How does a binder grip a surface where loop aspartates lie beside a tryptophan and a helical valine? The charges call for polar partners, while the greasy side chains need cover from water. Here the surface belongs to the ethyl tert-butyl ether degradation protein EthD from Nectriaceae, and the binder is a nanobody. All structures are predicted, and every effect comes from comparing computed interfaces rather than from measurement.

Target: MPANTTILYPKLRDDAWFDLDYYVSKHMALVADKWAPFGLLNWQVLKFVADDGHEPEYSIGAFCTWESLEGAKEAISSPESKIIFQDIVNFSSIKPLHMMATIEGGASVGQ

Starting nanobody: QVQLQESGGGLVQAGGSLRLSCAASGNIDAVKAMGWYRQAPGKEREFVAAILNEDRTKYADSVKGRFTISRDNAKNTVYLQMNSLKPEDTAVYYCASVLRDYWGQGTQVTVSS

Co-folded model of the target and the binder:
């Protein structure tokens, strides 16, 4: 069963910083390199935007798709994950929220 | 547990310099990356500078070119060298771990015109 892991970084305040260029170009490259053998299929990084003047509760999200939930669990518990988590301080002053999910549906519309 | 202790604050004339120190003790692995923050009266706390893994550094725009963050791993101490000080740099300066789990108690910096 395909699975998803979701990472959310809370809203940035005046005393917080997040280095998006490092995250996309360095951190996610490290993630892909280390986790591909465990069935990581793809990743997206989203920068959340204000809607009608309301700032979102989260600033940045990362969404990964996996061949299986078991692969994602193995990846996260692997020695490679220590290197990935130790890299967080290089791009974020905020702790992320982390969630795993099974994918319960999806489709492309119009194509 | 980690304890962070700032020192080196004081009164200085505009254009002068100060060096702040932040000494870490306890479980120092939890504070490999460290930063400086400041809070002026009536204002929100703001980011000043950070020193990250492999001595990568980040600075707020307002201090770039004037402030330098560094560390001495043998002493588990991070420094903030503050040059060309301006009255708007007046604040309580705090050191903290980058993920902000641990904070020092603060040291006052006052820049007189």
């Amino acid at each position: 069963m395909p699975a998803n892991t979701t990472i959310l970084y809370p809203k940035l305040r005046d005393d917080a910083w997040f280095d998006l260029d490092y995250y996309v170009s360095k951190h996610m490259a490290l993630v892909a390199d280390k986790w591909a053998p465990f069935g990581l299929l793809n990743w997206q990084v989203l920068k959340f935007v204000a809607d009608d003047g309301h700032e979102p509760e989260y600033s940045i999200g990362a969404f990964c798709t996996w061949e299986s939930l078991e692969g994602a669990k193995e990846a996260i518990s692997s020695p490679e994950s220590k290197i990935i988590f130790q890299d967080i301080v290089n791009f974020s002053s905020i702790k992320p929220l982390h969630m795993m999910a099974t994918i319960e549906g999806g489709a492309s519309v119009g194509q | 547990q980690v304890q962070l202790q700032e020192s080196g604050g004081g009164l200085v004339q505009a254009g002068g310099s100060l060096r702040l120190s932040c000494a870490a003790s306890g479980n120092i692995d939890a504070v490999k990356a460290m930063g400086w923050y400041r809070q002026a009266p009536g204002k929100e706390r703001e980011f000043v500078a950070a020193i990250l893994n492999e001595d990568r550094t980040k600075y707020a725009d307002s201090v770039k070119g004037r402030f330098t963050i560094s560390r001495d791993n043998a002493k588990n101490t991070v420094y903030l060298q503050m040059n060309s000080l301006k009255p708007e740099d007046t604040a309580v300066y705090y050191c903290a771990s980058v993920l902000r789990d641990y904070w020092g108690q603060g040291t006052q910096v006052t820049v007189s015109s």

Numbering runs sequentially along each chain, and residues belong to the nanobody unless marked as the target's.

## A33N/A50T/R100A

A33 touches target V89, A50 grazes target W17, and R100 forms a salt bridge with target D15 and hydrogen bonds to the target's backbone. What does A33N/A50T/R100A do?

It ranks far better and becomes the best design so far. N33 hydrogen-bonds to the backbone of target V89, both N33 and T50 lie against target W17, and Y37 gains a hydrogen bond to that tryptophan. A100 has no lasting partner. Enclosing the ring may outweigh the lost salt bridge, though no single substitution can be credited.

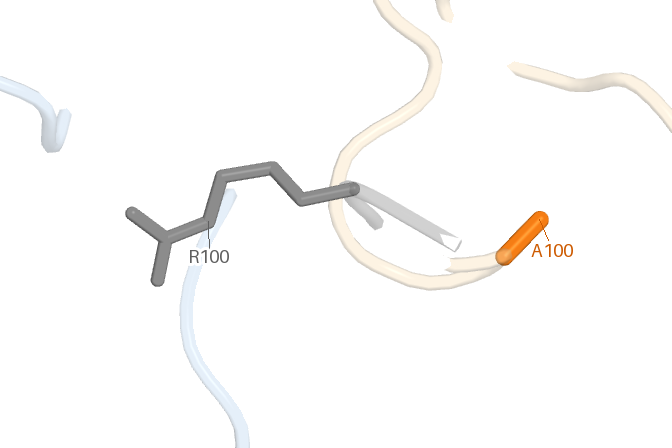
R100A, with the old binder laid onto the new pose, old side chain gray and new orange; target residues, blue in close-ups, are too distant to appear. In every panel, a dashed line is a polar contact in that particular model; a bond that most other predictions lack is treated as absent in the text.

## E54M/D55G/V98T

E54 and D55 in CDR2 have no steady partners, while V98 in CDR3 touches target S93. How does E54M/D55G/V98T fare?

This mutant ranks worse and is set aside. M54 reaches target Y22, and T98 meets target W17 and V89, new contacts that do not explain the decline.

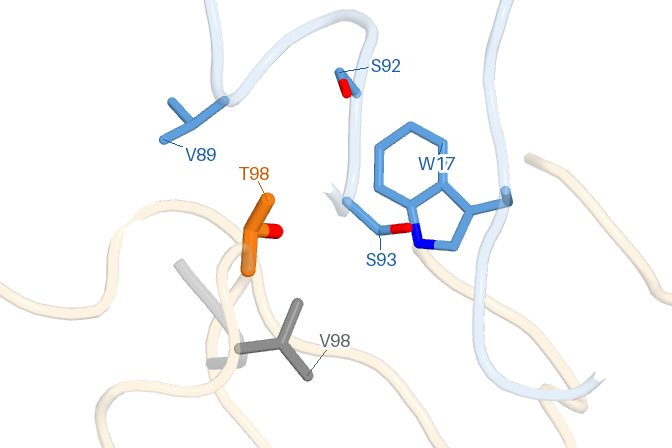
V98T beside target W17, V89, S92 and S93.

## E54M/D55G

What if E54M/D55G replaces only those unengaged acidic residues?

The pair is computed to be strongly unfavorable, and the nanobody cannot be placed reliably. Glycine may loosen CDR2. Since the loss is milder with V98T present, that threonine appears helpful in this background.

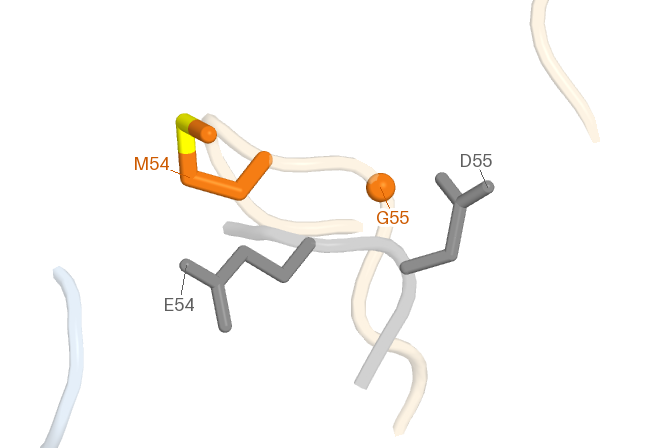
E54M/D55G, with no target residue near enough to draw.

## K32E/L52S/R56I

K32 rests on target V89 and L52 on target W17, while R56 pairs with target D19 and contacts target Y22 and N90. What follows from K32E/L52S/R56I?

Affinity is expected to fall sharply, and no convincing complex emerges. Removing a salt bridge and shrinking the tryptophan's cover could both contribute.

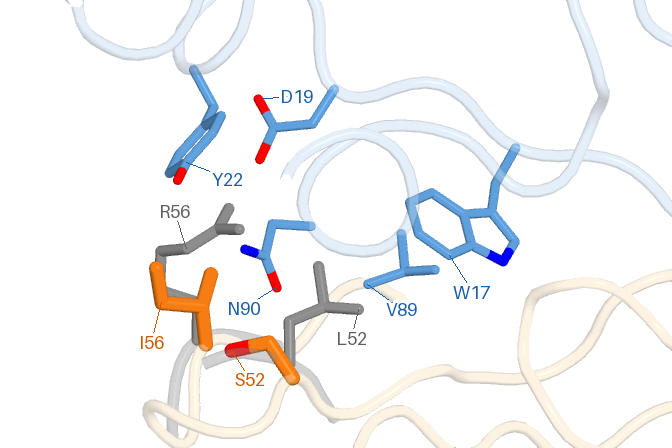
R56I and L52S laid onto the earlier pose, near target W17, D19, Y22 and N90.

## L52P/K58I

L52 and K58 both touch target W17, and K58 also meets target D19. Where does L52P/K58I rank?

It ranks far worse. I58 stays on the tryptophan, but P52 touches target N90 instead, and N53 loses its hold on target Y22 and N90. Proline may be distorting the loop.

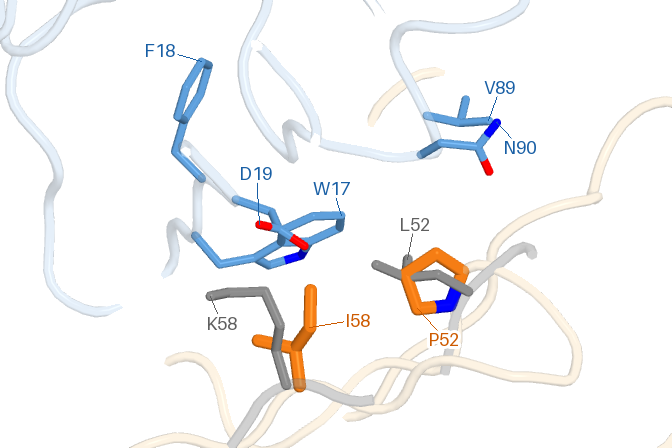
L52P/K58I near target W17, D19 and N90.

## L52P/E54M

Suppose L52P/E54M changes the leucine on target W17 together with the free glutamate. What then?

The combination is predicted to be very harmful. With no dependable arrangement to inspect, we can only suspect that proline, rigid and lacking a backbone NH, suits CDR2 poorly.

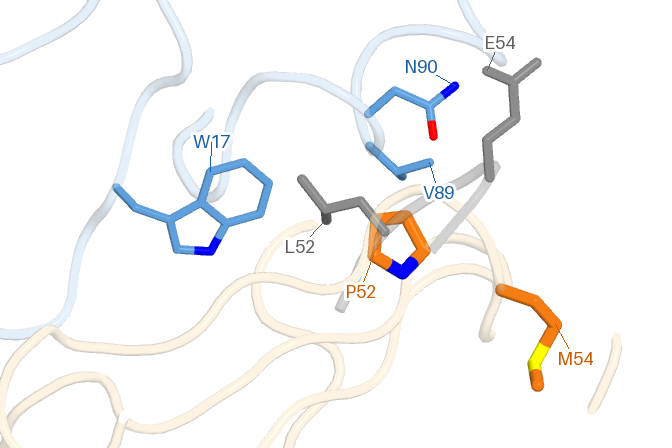
L52P/E54M with target W17, V89 and N90.

## A30I/E54M/D55G

A30 in CDR1, like E54 and D55, makes no persistent contact. What does A30I/E54M/D55G bring?

The mutant ranks far worse than the best design so far, and its placement is uncertain. This resembles E54M/D55G alone, so isoleucine offers no evident rescue.

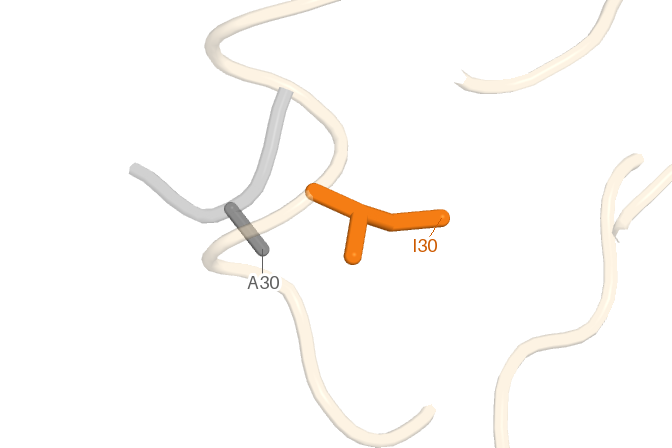
A30I, with no target residue within drawing range.

## L52P/E54M/K58I

L52 and K58 flank the unengaged E54 in sequence, and both contact target W17. How does L52P/E54M/K58I compare?

It is computed to be highly unfavorable. I58 keeps the lysine's neighbors and M54 finds none, while P52 leaves the tryptophan for target N90. N53 again loses its contacts, which fits a loop disturbed by proline.

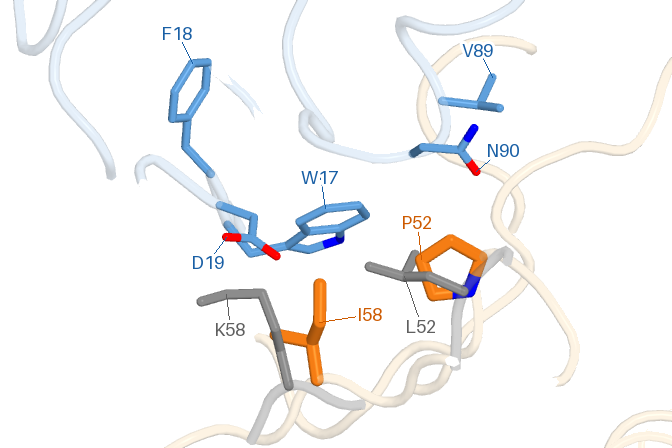
K58I and L52P among target W17, F18, D19, V89 and N90.

## N33K/L99W

N33 hydrogen-bonds to the backbone of target V89, and L99 nestles among target I88, V89, S93, I94 and K95. What happens when N33K/L99W enlarges both?

The change is expected to reduce affinity greatly, and the model settles on no clear binding mode. Either side chain may be too large for its space.

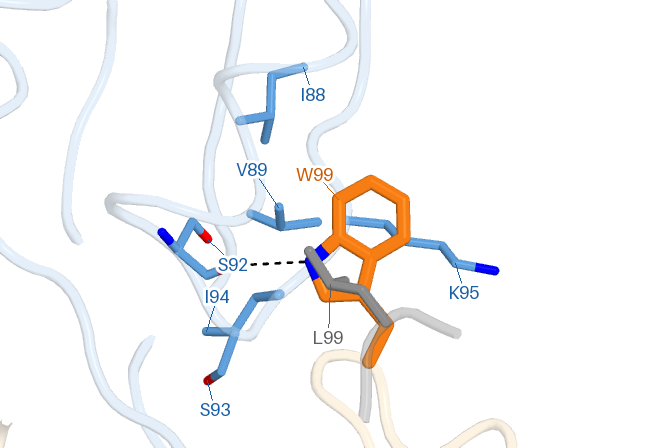
L99W amid target I88, V89, S93, I94 and K95.

## N53D/R56E/K58V

N53 hydrogen-bonds to target Y22, while R56 and K58 both contact target D19. How does the shift in charge from N53D/R56E/K58V play out?

It ranks far worse, without a trustworthy structure. Repulsion is a plausible cause, since an already acidic loop loses positive charges and gains carboxylates near the target's aspartate.

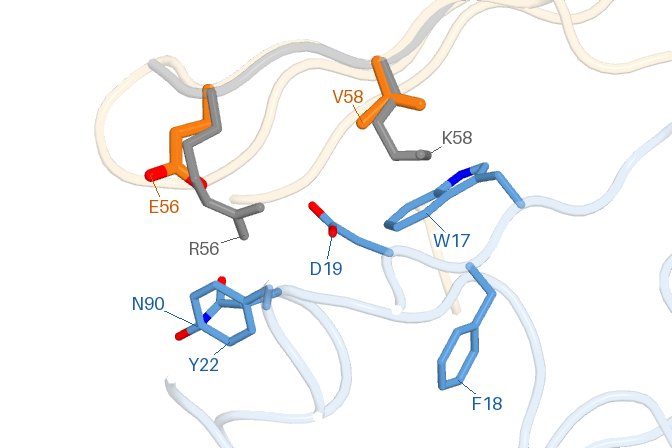
R56E and K58V laid onto the earlier pose, near target W17, D19 and Y22.

## L52H/L99Q

L52 covers target W17, and L99 lies along the target from I88 to K95. What do the more polar side chains of L52H/L99Q do?

They are predicted to be very harmful, and the nanobody shifts. H52 still touches the tryptophan and hydrogen-bonds to the backbone of target D15, while Q99 lets go of target I88 and V89. Y37 loses its bond to target W17, and R45 its salt bridge to target D15. New hydrogen bonds, including ones from K32 and N33, apparently cannot repay these losses.

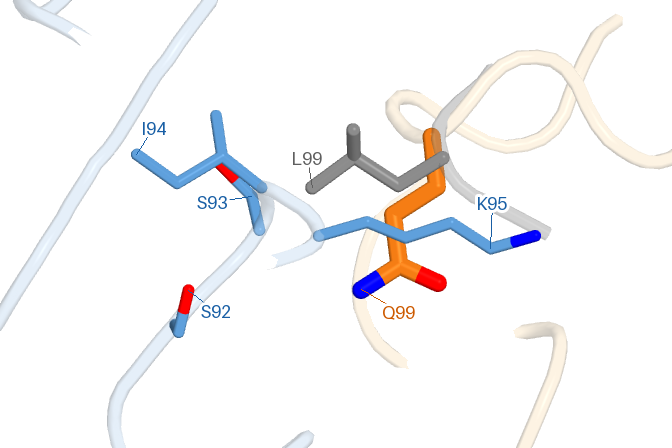
L99Q near target S92, S93, I94 and K95, with the old binder laid onto the new pose.

## K32R/T50E/L52P

K32 touches target V89, while T50 and L52 sit against target W17. What should we expect of K32R/T50E/L52P?

The computed effect is strongly unfavorable, leaving the contacts unresolved. Besides the suspect proline, glutamate may carry a charge into a poorly hydrated spot beside the ring.

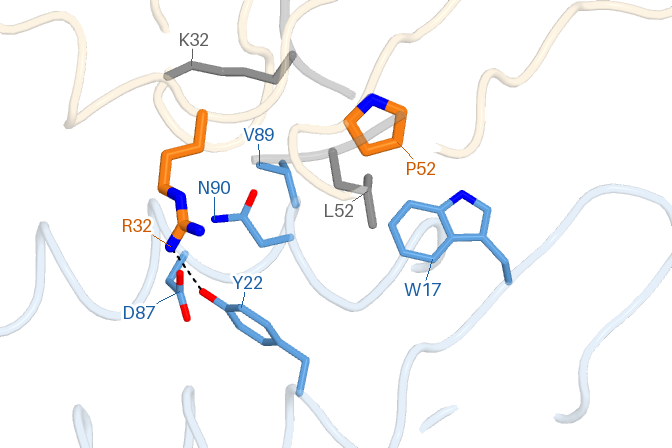
L52P and K32R with target W17, Y22, D87, V89 and N90.

## L52A/K58P

Consider again L52 and K58, both neighbors of target W17. How does L52A/K58P do?

This pair ranks far worse, with no reliable placement. Alanine may be too short to cover the ring, and proline could disrupt the strand at position 58.

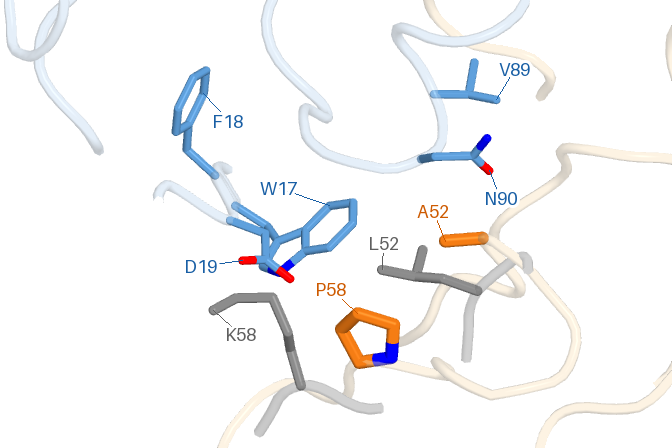
L52A/K58P near target W17, D19 and N90.

## T50Y/L52F/L99D

T50 and L52 border target W17, and L99 meets target V89 and I94, among others. What comes of T50Y/L52F/L99D?

A large drop in affinity is predicted, and the complex is poorly defined. The aromatic rings may crowd the tryptophan, while aspartate would be costly to bury among hydrophobic neighbors.

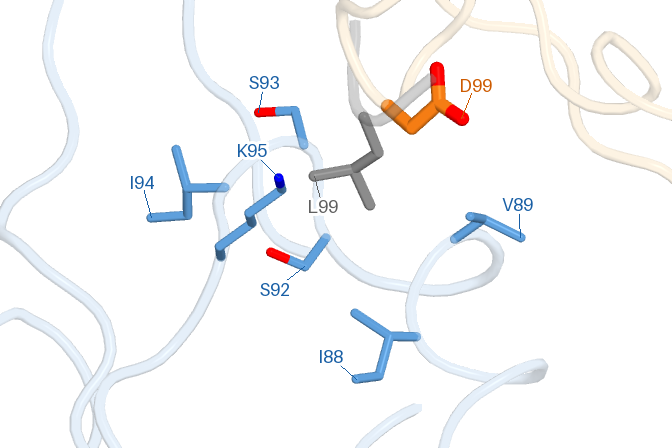
L99D laid onto the earlier pose, beside target I88, V89, I94 and K95.

## N53A/L99M

N53 bonds to target Y22 and touches target N90, while L99 spans target I88 to K95. What is the effect of N53A/L99M?

It is computed to be very unfavorable. A53 only brushes target N90, and M99 keeps the leucine's contacts except target I88. The missing hydrogen bond is a likely cost, though methionine may share the blame.

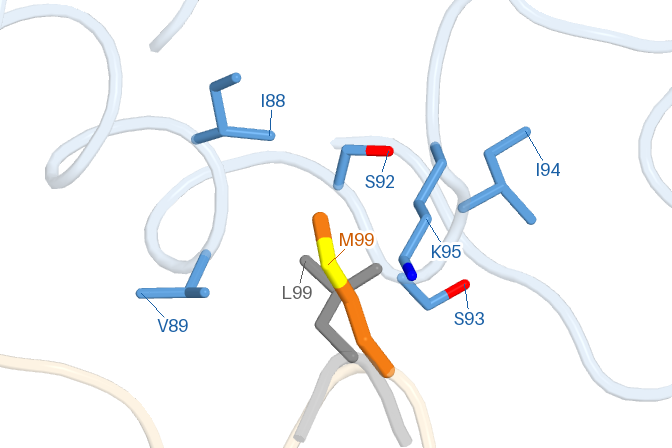
L99M with target I88, V89, S93, I94 and K95.

## K58I/V98T

K58 lies against target W17 and D19, and V98 against target S93. Where does K58I/V98T land?

It ranks better and becomes the best design so far. I58 keeps both neighbors and T98 meets target W17 and V89, although L99 loses target I88 and K95. A snugger fit around the tryptophan may be responsible. Both substitutions appeared in losing mutants, where their companions probably did the damage.

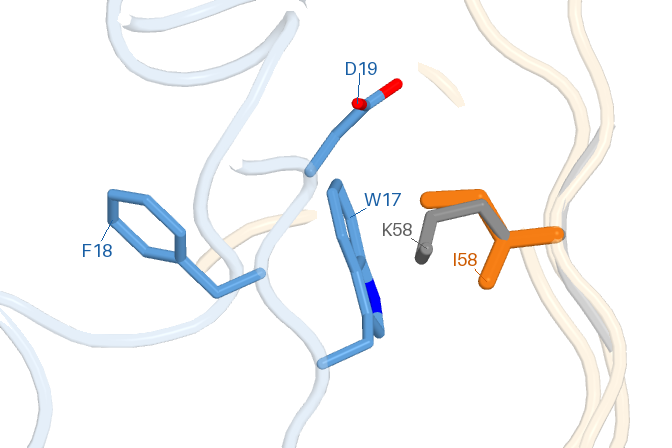
K58I beside target W17, F18 and D19.

## What this target wants

The best design overall carries A33N/A50T/K58I/V98T/R100A, has a confidently predicted interface, and ranks far better than the start.

Its sequence: QVQLQESGGGLVQAGGSLRLSCAASGNIDAVKNMGWYRQAPGKEREFVATILNEDRTIYADSVKGRFTISRDNAKNTVYLQMNSLKPEDTAVYYCASTLADYWGQGTQVTVSS

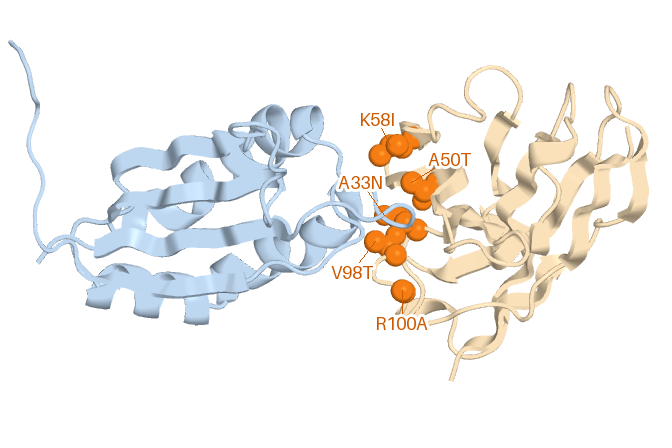
The final complex, target pale blue and nanobody pale orange, with side chains that differ from the start as orange spheres.

The predictions favor surrounding target W17 with moderately sized side chains at T50, L52, I58 and T98, supported by the framework aromatics Y37 and F47. They also favor leucine at position 99 against target V89 and I94. Polar anchors complete the site: N33 bonds to the backbone of target V89, N53 to target Y22, and R45 and R56 pair with target D15 and D19, respectively.

Because substitutions came in groups, the warnings apply to combinations. The predictions disfavor those that replace L52 or L99, put proline into CDR2, add acidic residues near target W17 and D19, or strip the polar anchors. They also disfavor E54M/D55G, so even loop residues without steady contacts deserve care.